Binder design against the DUF4168 domain-containing protein from Cytophagia

Target sequence: MMKNLTKAVLVCLMVTLTSTAVRAQGITDQDMKDYAIIMLAQKAITDKISPYVNDLIEKQDGIDGNRYAELDAAAKGDINKLPADATDFEKQFYGIVQKRVKDRTDAAGVVVNSLAKYSLGASAYNAVKKAYASGGDTKAKIDAMMAELVTEKP

Starting sequence of the 89-residue minibinder: MSEEEREMKEDFMFFIDFFAATAPTMKKTEKKIFLLALITFAESLIERLEKEIEEEEDEDEEDKEEIKAFIDFLKKILKFAKEELEKLD

This is the structural model for those sequences.
């Protein structure tokens, strides 16, 4: 269920970075580091969506996490597919939460797209993304950079 | 400012507002990552905007002052971000 929200963020980001005609030769270490920072920023944002939704539900009288999960399992983000037993309150609340999740998902897309656009540029970003997806030495280097960046130092 | 420059400012301000709204729930490593992203963003915008001012000889003086004010703001944010990052390391 929460993986669908993460997938939506990733799909948004892929769609917004489609304007590459010619890929630059040679991915630099700086390109890989910028990409690593962007990936970690994206992960940090998406990992916070579930706690944010849980907090909204916890603060709302008249519905709990189990009931919201039932609504979401049926609707999968589409308010028109809510169960027939959903009350007017439950429909309104589900719509509010879904809008706030969408706003955060859209915000994540803007953040990542802006970083990609203004730092390494769309062409280099797409080249690094393709190279990362292919695996091998580029993926290994970027994975190591991400691991180093998240490691706390004494 | 041109429409592209207004978009840069809007995108940067959105990032700042997003970071401020989410910071209370961030772990130390997440704060480090966002500070690194903020530094990258600010440095990249400063470089682009300073190049723009240098290359535009006939540009409206009022527009240039508006861009310089934004650059000054970016430099203050950059200084803040570097200082905060140093505290985490």
């Amino acid at each position: 269920m929460m993986k669908n929200l993460t997938k939506a963020v990733l799909v948004c980001l892929m769609v917004t970075l489609t304007s590459t005609a010619v890929r630059a030769q040679g991915i630099t270490d700086q390109d890989m580091k910028d990409y690593a920072i962007i990936m970690l920023a994206q992960k940090a944002i998406t990992d916070k969506i579930s706690p944010y939704v849980n907090d909204l539900i916890e603060k709302q009288d008249g519905i709990d996490g189990n009931r919201y999960a039932e609504l979401d399992a049926a609707a999968k983000g589409d308010i028109n597919k809510l169960p027939a037993d959903a009350t007017d309150f439950e429909k309104q609340f589900y719509g509010i939460v879904q809008k706030r999740v969408k706003d955060r998902t859209d915000a994540a897309g803007v953040v990542v797209n802006s970083l990609a656009k203004y730092s390494l540029g769309a062409s280099a970003y797409n080249a690094v993304k393709k190279a990362y997806a292919s695996g091998g030495d580029t993926k290994a280097k970027i994975d190591a950079m991400m691991a180093e960046l998240v490691t706390e130092k004494p | 400012m041109s429409e592209e420059e207004r978009e840069m400012k809007e995108d940067f301000m959105f990032f700042i507002d997003f970071f401020a709204a989410t910071a209370p729930t961030m772990k130390k490593t997440e704060k480090k990552i966002f500070l690194l992203a903020l530094i990258t963003f600010a440095e990249s915008l400063i470089e682009r905007l300073e190049k723009e001012i240098e290359e535009e000889e006939d540009e409206d003086e009022e527009d240039k002052e508006e861009i310089k004010a934004f650059i000054d703001f970016l430099k203050k944010i950059l200084k803040f971000a570097k200082e905060e990052l140093e505290k985490l390391d």

All structures and effects described here came from computational prediction, and none was confirmed by experiment.

The modeled complex suggested that the first candidate, p.Arg48Tyr, left binding about where it started. On the binder's second helix, Arg48 had hydrogen-bonded to the backbone of target Lys117 and Tyr118 and rested against Tyr118. Tyrosine kept no lasting contact, so those interactions appeared dispensable. The starting design was retained.

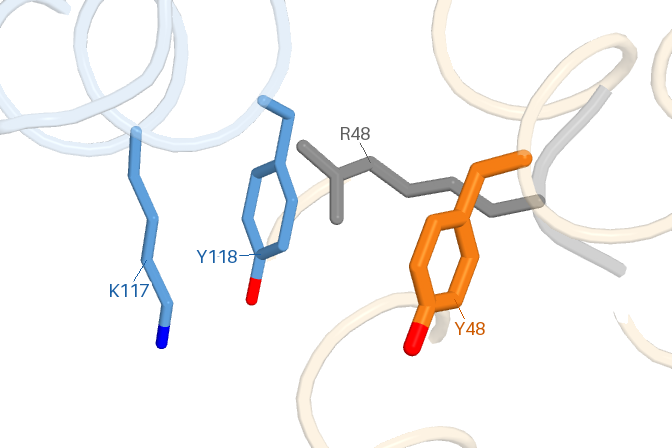
Binder p.Arg48Tyr is shown near target Lys117 and Tyr118, with the old side chain gray, the new one orange and target residues blue. Throughout, dashed lines are the polar contacts of just the one model drawn; the discussion ignores those that don't recur across predictions.

The mutation p.Glu7Gln was a predicted gain for binding. Glu7, on the binder's first helix, had formed a salt bridge with target Lys117, whereas the neutral glutamine only grazed Lys117 and Tyr118. Exposed salt bridges often contribute little, but the contacts did not explain why losing this one helped. This candidate became the best design so far.

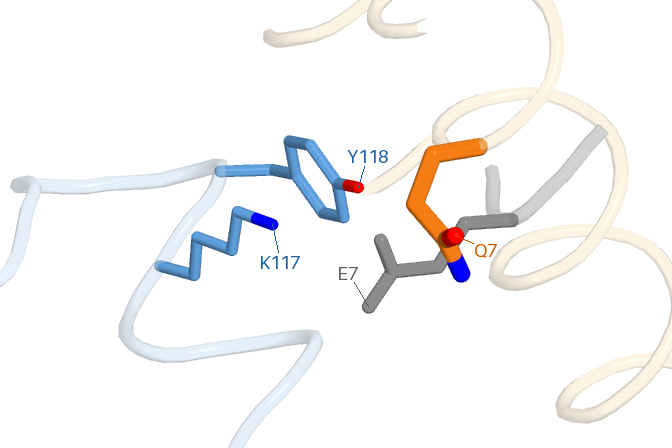
Binder p.Glu7Gln is shown with target Lys117 and Tyr118.

With p.Phe14Asn + p.Lys32Glu introduced, binding was predicted to weaken sharply. Phe14, on the first helix, had covered target Ala107, Val110 and Val111, while Lys32, on the second, had hydrogen-bonded to the backbone of target Leu149. Neither replacement held a contact. A small polar side chain plausibly suited that hydrophobic patch poorly, but the two effects could not be separated. Both mutations were dropped.

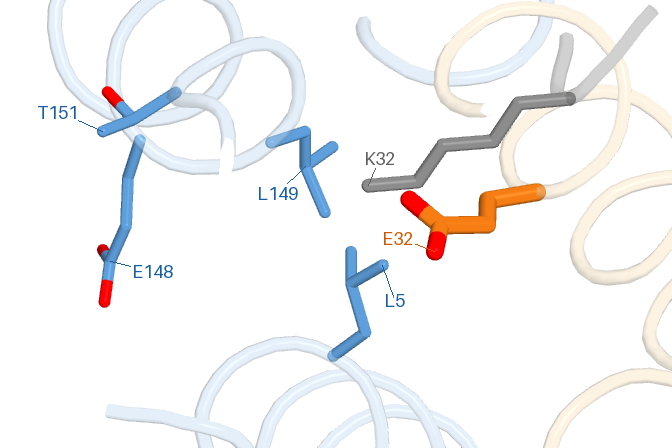
Binder p.Lys32Glu is shown with target Leu5, Glu148, Leu149 and Thr151.

For p.Glu10Lys, the computed binding call was unchanged from the best design so far. Neither side chain at this first-helix position engaged the target consistently, which probably explained why reversing the charge mattered so little. Glu10 stayed.

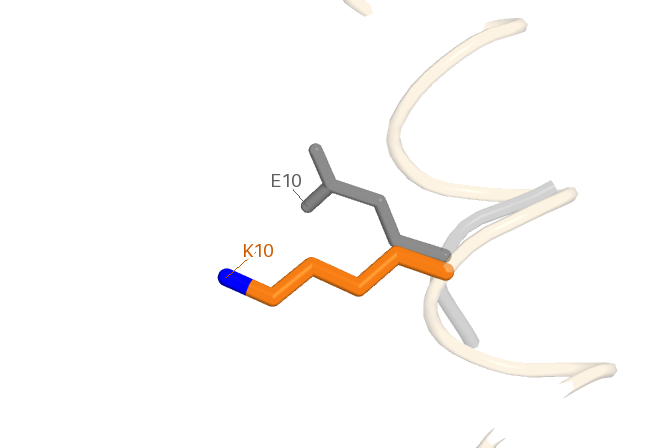
Binder p.Glu10Lys is shown, with no target residue near enough to draw.

The model suggested that p.Glu4Asp did not appreciably alter binding. The mutation shortened an acidic side chain near the start of the first helix, with no stable target contact before or after. It was not kept.

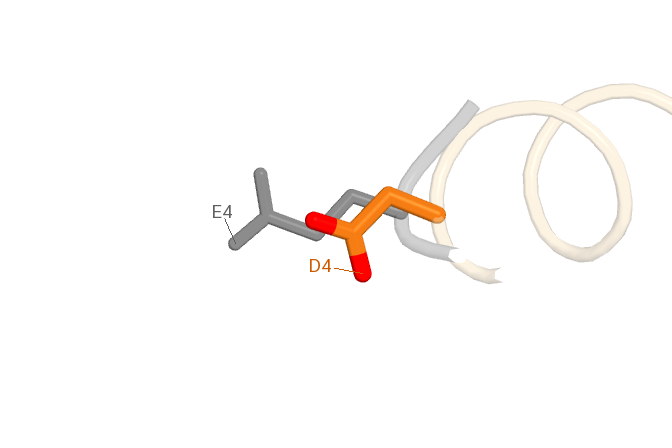
Binder p.Glu4Asp is shown without target residues, as none lay close enough.

The candidate p.Ser44Leu was a large predicted loss for binding. Ser44, on the binder's second helix, had lightly touched target Tyr118 and Ser119. With leucine there, the complex could not be modeled reliably, leaving no new contacts to interpret. The likely reading was that this spot lacked room for a bulky side chain, and serine was retained.

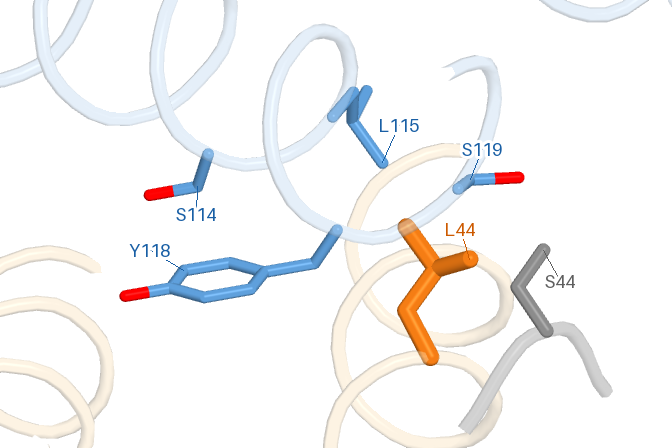
Binder p.Ser44Leu is shown with target Ser114, Leu115, Tyr118 and Ser119.

On introducing p.Phe41Leu, binding was expected to stay about the same. Phe41, on the second helix, had lain against target Ser114, Leu115 and Tyr118. Leucine lost Leu115 but kept the others, and binder Ser44 gained a hydrogen bond to target Ser119. A smaller hydrophobic residue thus seemed adequate, though it offered no advantage and was not adopted.

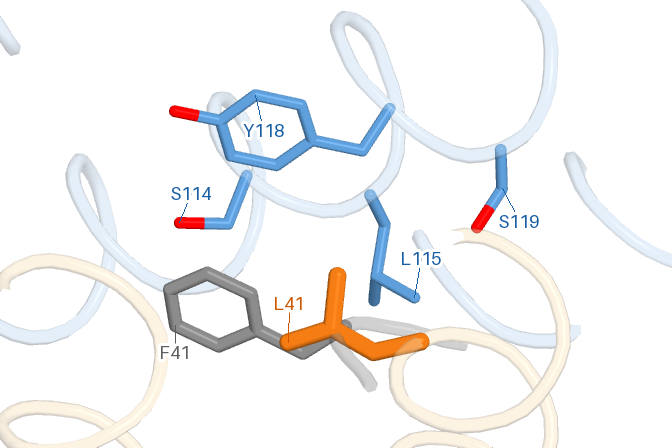
Binder p.Phe41Leu is shown with target Ser114, Leu115, Tyr118 and Ser119.

For p.Asp11Tyr + p.Glu30Tyr, the prediction was much weaker binding than the best design so far. Asp11, on the first helix, had packed against and hydrogen-bonded to target Tyr118. Glu30, on the second, had formed a salt bridge with target Lys48. The double mutant yielded no trustworthy binding arrangement and was discarded. Lost polar pairing or added bulk at either site could have been responsible.

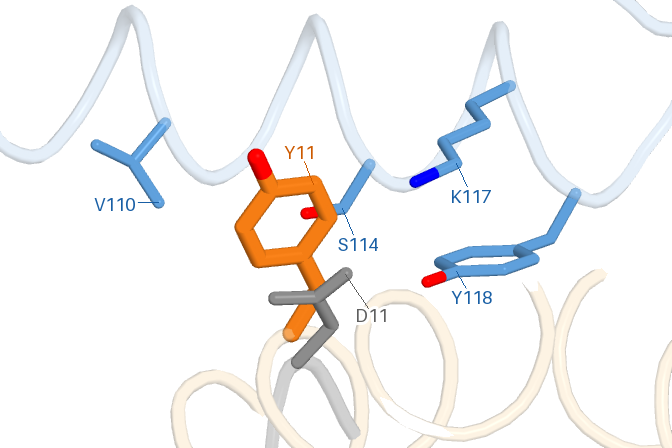
Binder p.Asp11Tyr is shown laid onto the earlier design's pose, with target Val110, Ser114, Lys117 and Tyr118.

The modeled complex indicated that p.Thr40Tyr loosened binding. Thr40, on the binder's second helix, had only brushed target Asp34, Ile37 and Ser119. Tyrosine packed against Asp34 and Ser119 and hydrogen-bonded to Asp34 and the backbone of Ser119 and Leu120, while binder Ser44 also bonded to Ser119. The added contacts did not explain the loss, although burying polar groups can cost more than their hydrogen bonds return. Threonine stayed.

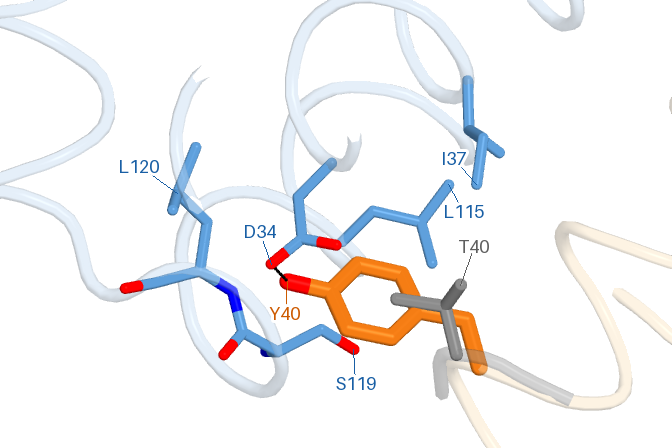
Binder p.Thr40Tyr is shown with target Asp34, Ile37, Leu115, Ser119 and Leu120.

The pair p.Gln7Trp + p.Phe14Leu was a large computed loss for binding. Trp7 merely skimmed target Tyr118, without glutamine's light touch on Lys117. Leu14 kept target Val110 but no longer reached Ala107 or Val111. Binder Asp11 also moved its hydrogen bond from target Tyr118 to Ser114. Reduced coverage of the hydrophobic patch was a plausible cause, but tryptophan could have contributed, and neither mutation was kept.

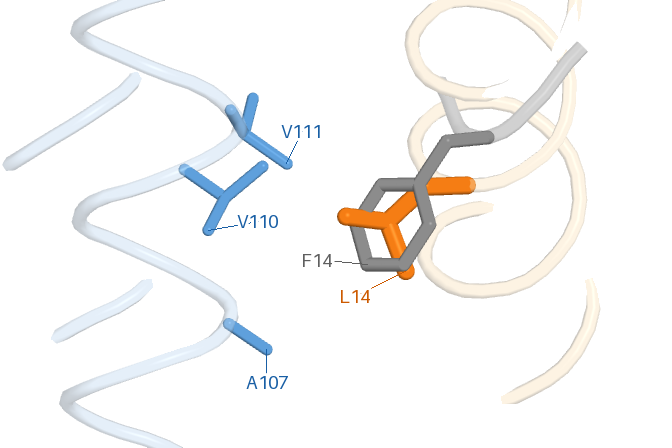
Binder p.Phe14Leu is shown with target Ala107, Val110 and Val111.

When p.Met26Leu + p.Thr40Met was introduced, binding was predicted to improve. Leu26, in the loop between the binder's first two helices, remained peripheral, grazing target Ala44 as well as the Lys48 that methionine had touched. Met40 replaced threonine's glancing contacts with packing against target Asp34, Ile38, Leu115 and Ser119. Its flexible, nonpolar chain probably fitted this partly hydrophobic surface, though neither mutation was tested alone.

Elsewhere, binder Thr25 packed against target Lys48 and binder Phe34 against target Ala41. Binder Ser44 gained a hydrogen bond to the target Tyr118 backbone, binder Arg48 lost its own, and binder Lys32 released target Leu149. This candidate, which also carried Gln7, became the best design so far.

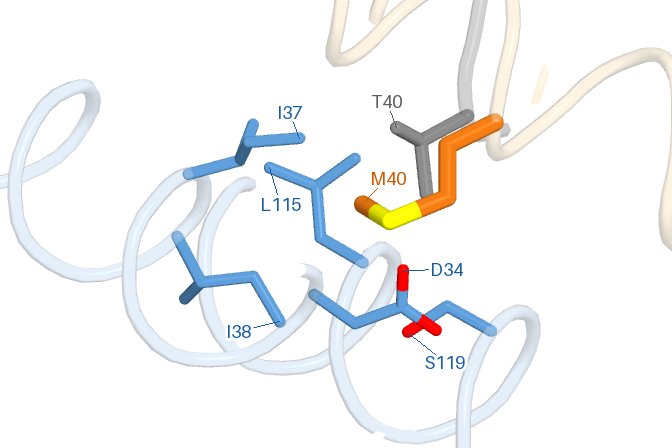
Binder p.Thr40Met is shown with target Asp34, Ile37, Ile38, Leu115 and Ser119.

For p.Met40Tyr, the computed call was markedly weaker binding. Tyrosine made the same contacts as before with target Asp34, Ser119 and Leu120, giving up methionine's hold on Ile38 and Leu115. The binder shifted. Its Thr25 and Ser44 gained hydrogen bonds, but its Phe14 and Phe18 left target Val111 and its Phe15 left Leu115. Both tyrosine candidates suggested that a rigid, polar-tipped ring fitted poorly here. Met40 was retained.

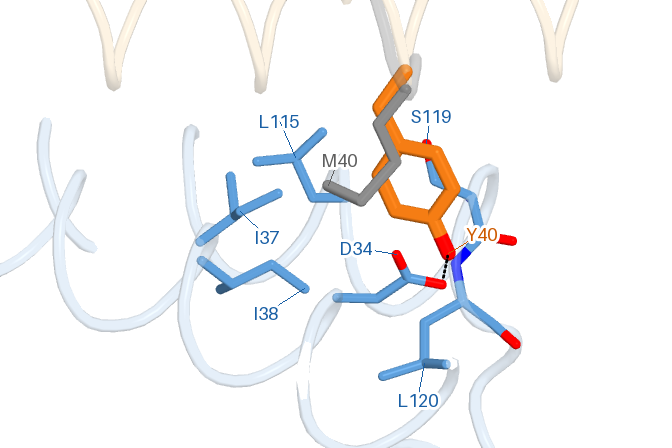
Binder p.Met40Tyr is shown with target Asp34, Ile37, Ile38, Leu115, Ser119 and Leu120.

The model suggested that p.Leu26Ile greatly loosened binding. Locally, only a faint contact with target Ala44 disappeared, too little to explain the result. Farther away, binder Asp11 left target Tyr118 for Val110 and Ser114, binder Glu4 met Tyr118, and binder Phe14 lost Val111. Isoleucine, unlike leucine or methionine, branches next to the backbone and may have altered the loop and the seating of the first helix. Leu26 stayed.

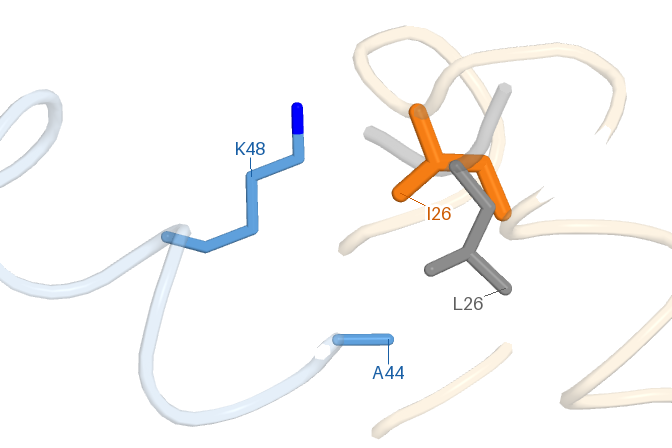
Binder p.Leu26Ile is shown with target Ala44 and Lys48.

The combination p.Glu4Asp + p.Ser44Ala was predicted to be binding-neutral. Binder position 4 again made no persistent contact. Ala44 lost serine's hydrogen bond to the target Tyr118 backbone and only lightly met Tyr118 and Ser119. Set beside the leucine result, this implied that small size mattered more than the hydroxyl. Neither mutation was carried forward.

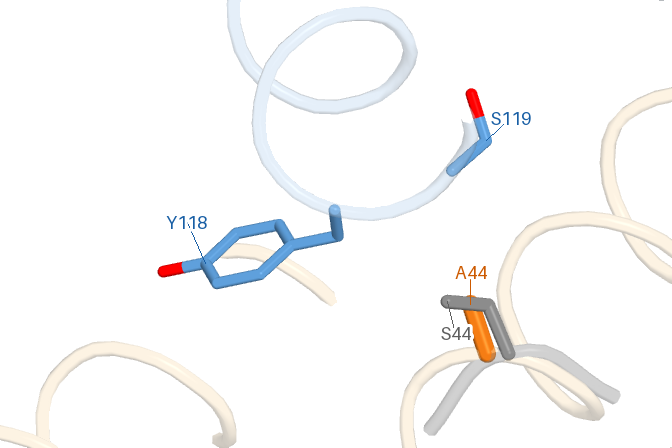
Binder p.Ser44Ala is shown with target Tyr118 and Ser119.

With p.Phe14Thr introduced, binding was expected to weaken. Threonine kept target Val110 but lost Ala107 and Val111, and neighboring binder Phe15 lost target Leu115. Binder Thr25 traded packing on target Lys48 for a backbone hydrogen bond, Ser44 switched its bond to target Ser119, and Arg48 regained the target Tyr118 backbone. These polar contacts apparently did not make up for the lost packing. Tested alone, this mutation supported the need for a large hydrophobic residue at position 14, and it was dropped.

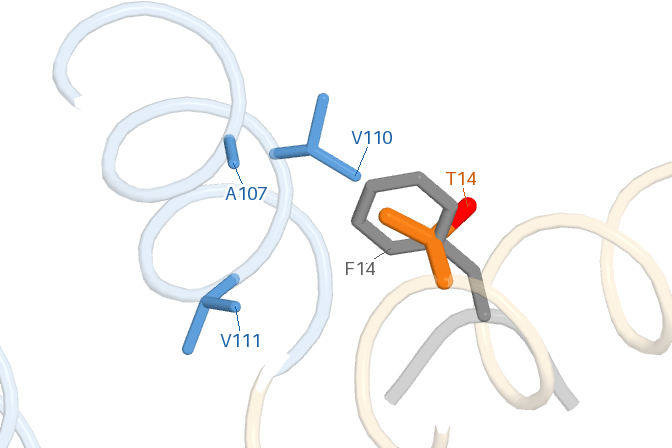
Binder p.Phe14Thr is shown with target Ala107, Val110 and Val111.

The best design overall carried p.Glu7Gln + p.Met26Leu + p.Thr40Met. It had a confidently modeled interface and was predicted to bind far better than the starting design.

Final sequence: MSEEERQMKEDFMFFIDFFAATAPTLKKTEKKIFLLALIMFAESLIERLEKEIEEEEDEDEEDKEEIKAFIDFLKKILKFAKEELEKLD

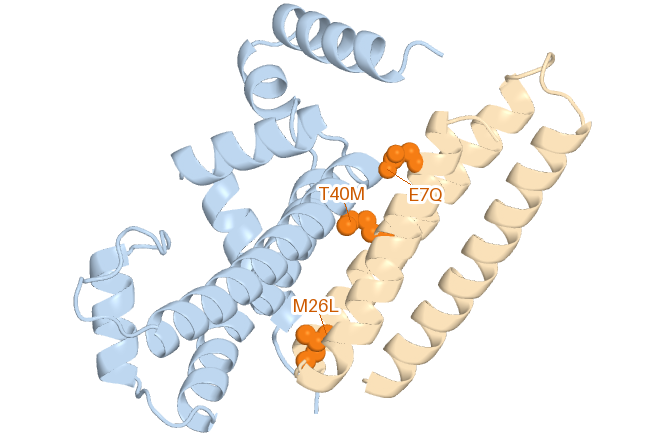
The final complex is shown with the target pale blue, the binder pale orange and the side chains that differ from the start as orange spheres.

Overall, the predictions favored hydrophobic coverage of the target's helices. Target Ala107, Val110 and Val111 were best served by binder Phe14, with Phe15 and Phe18 alongside. The surface around target Ile38 and Leu115 favored flexible methionine at binder position 40, together with leucine at loop position 26. Target Tyr118 was surrounded by binder Met8, Asp11, Phe41, Ser44, Leu45 and Arg48, where position 41 accepted leucine and position 44 favored a small residue. Binder Ile33 and Phe34 packed around target Ala41, and binder Glu30 paired with target Lys48, though none was tested alone. Glutamine was preferred over glutamate at binder position 7, while the changes tried at binder positions 4, 10 and 48 mattered little. The predictions argued against shrinking binder Phe14, against tyrosine at 40, leucine at 44 or isoleucine at 26, against tyrosines at 11 and 30 together, and against trading hydrophobic packing for extra hydrogen bonds.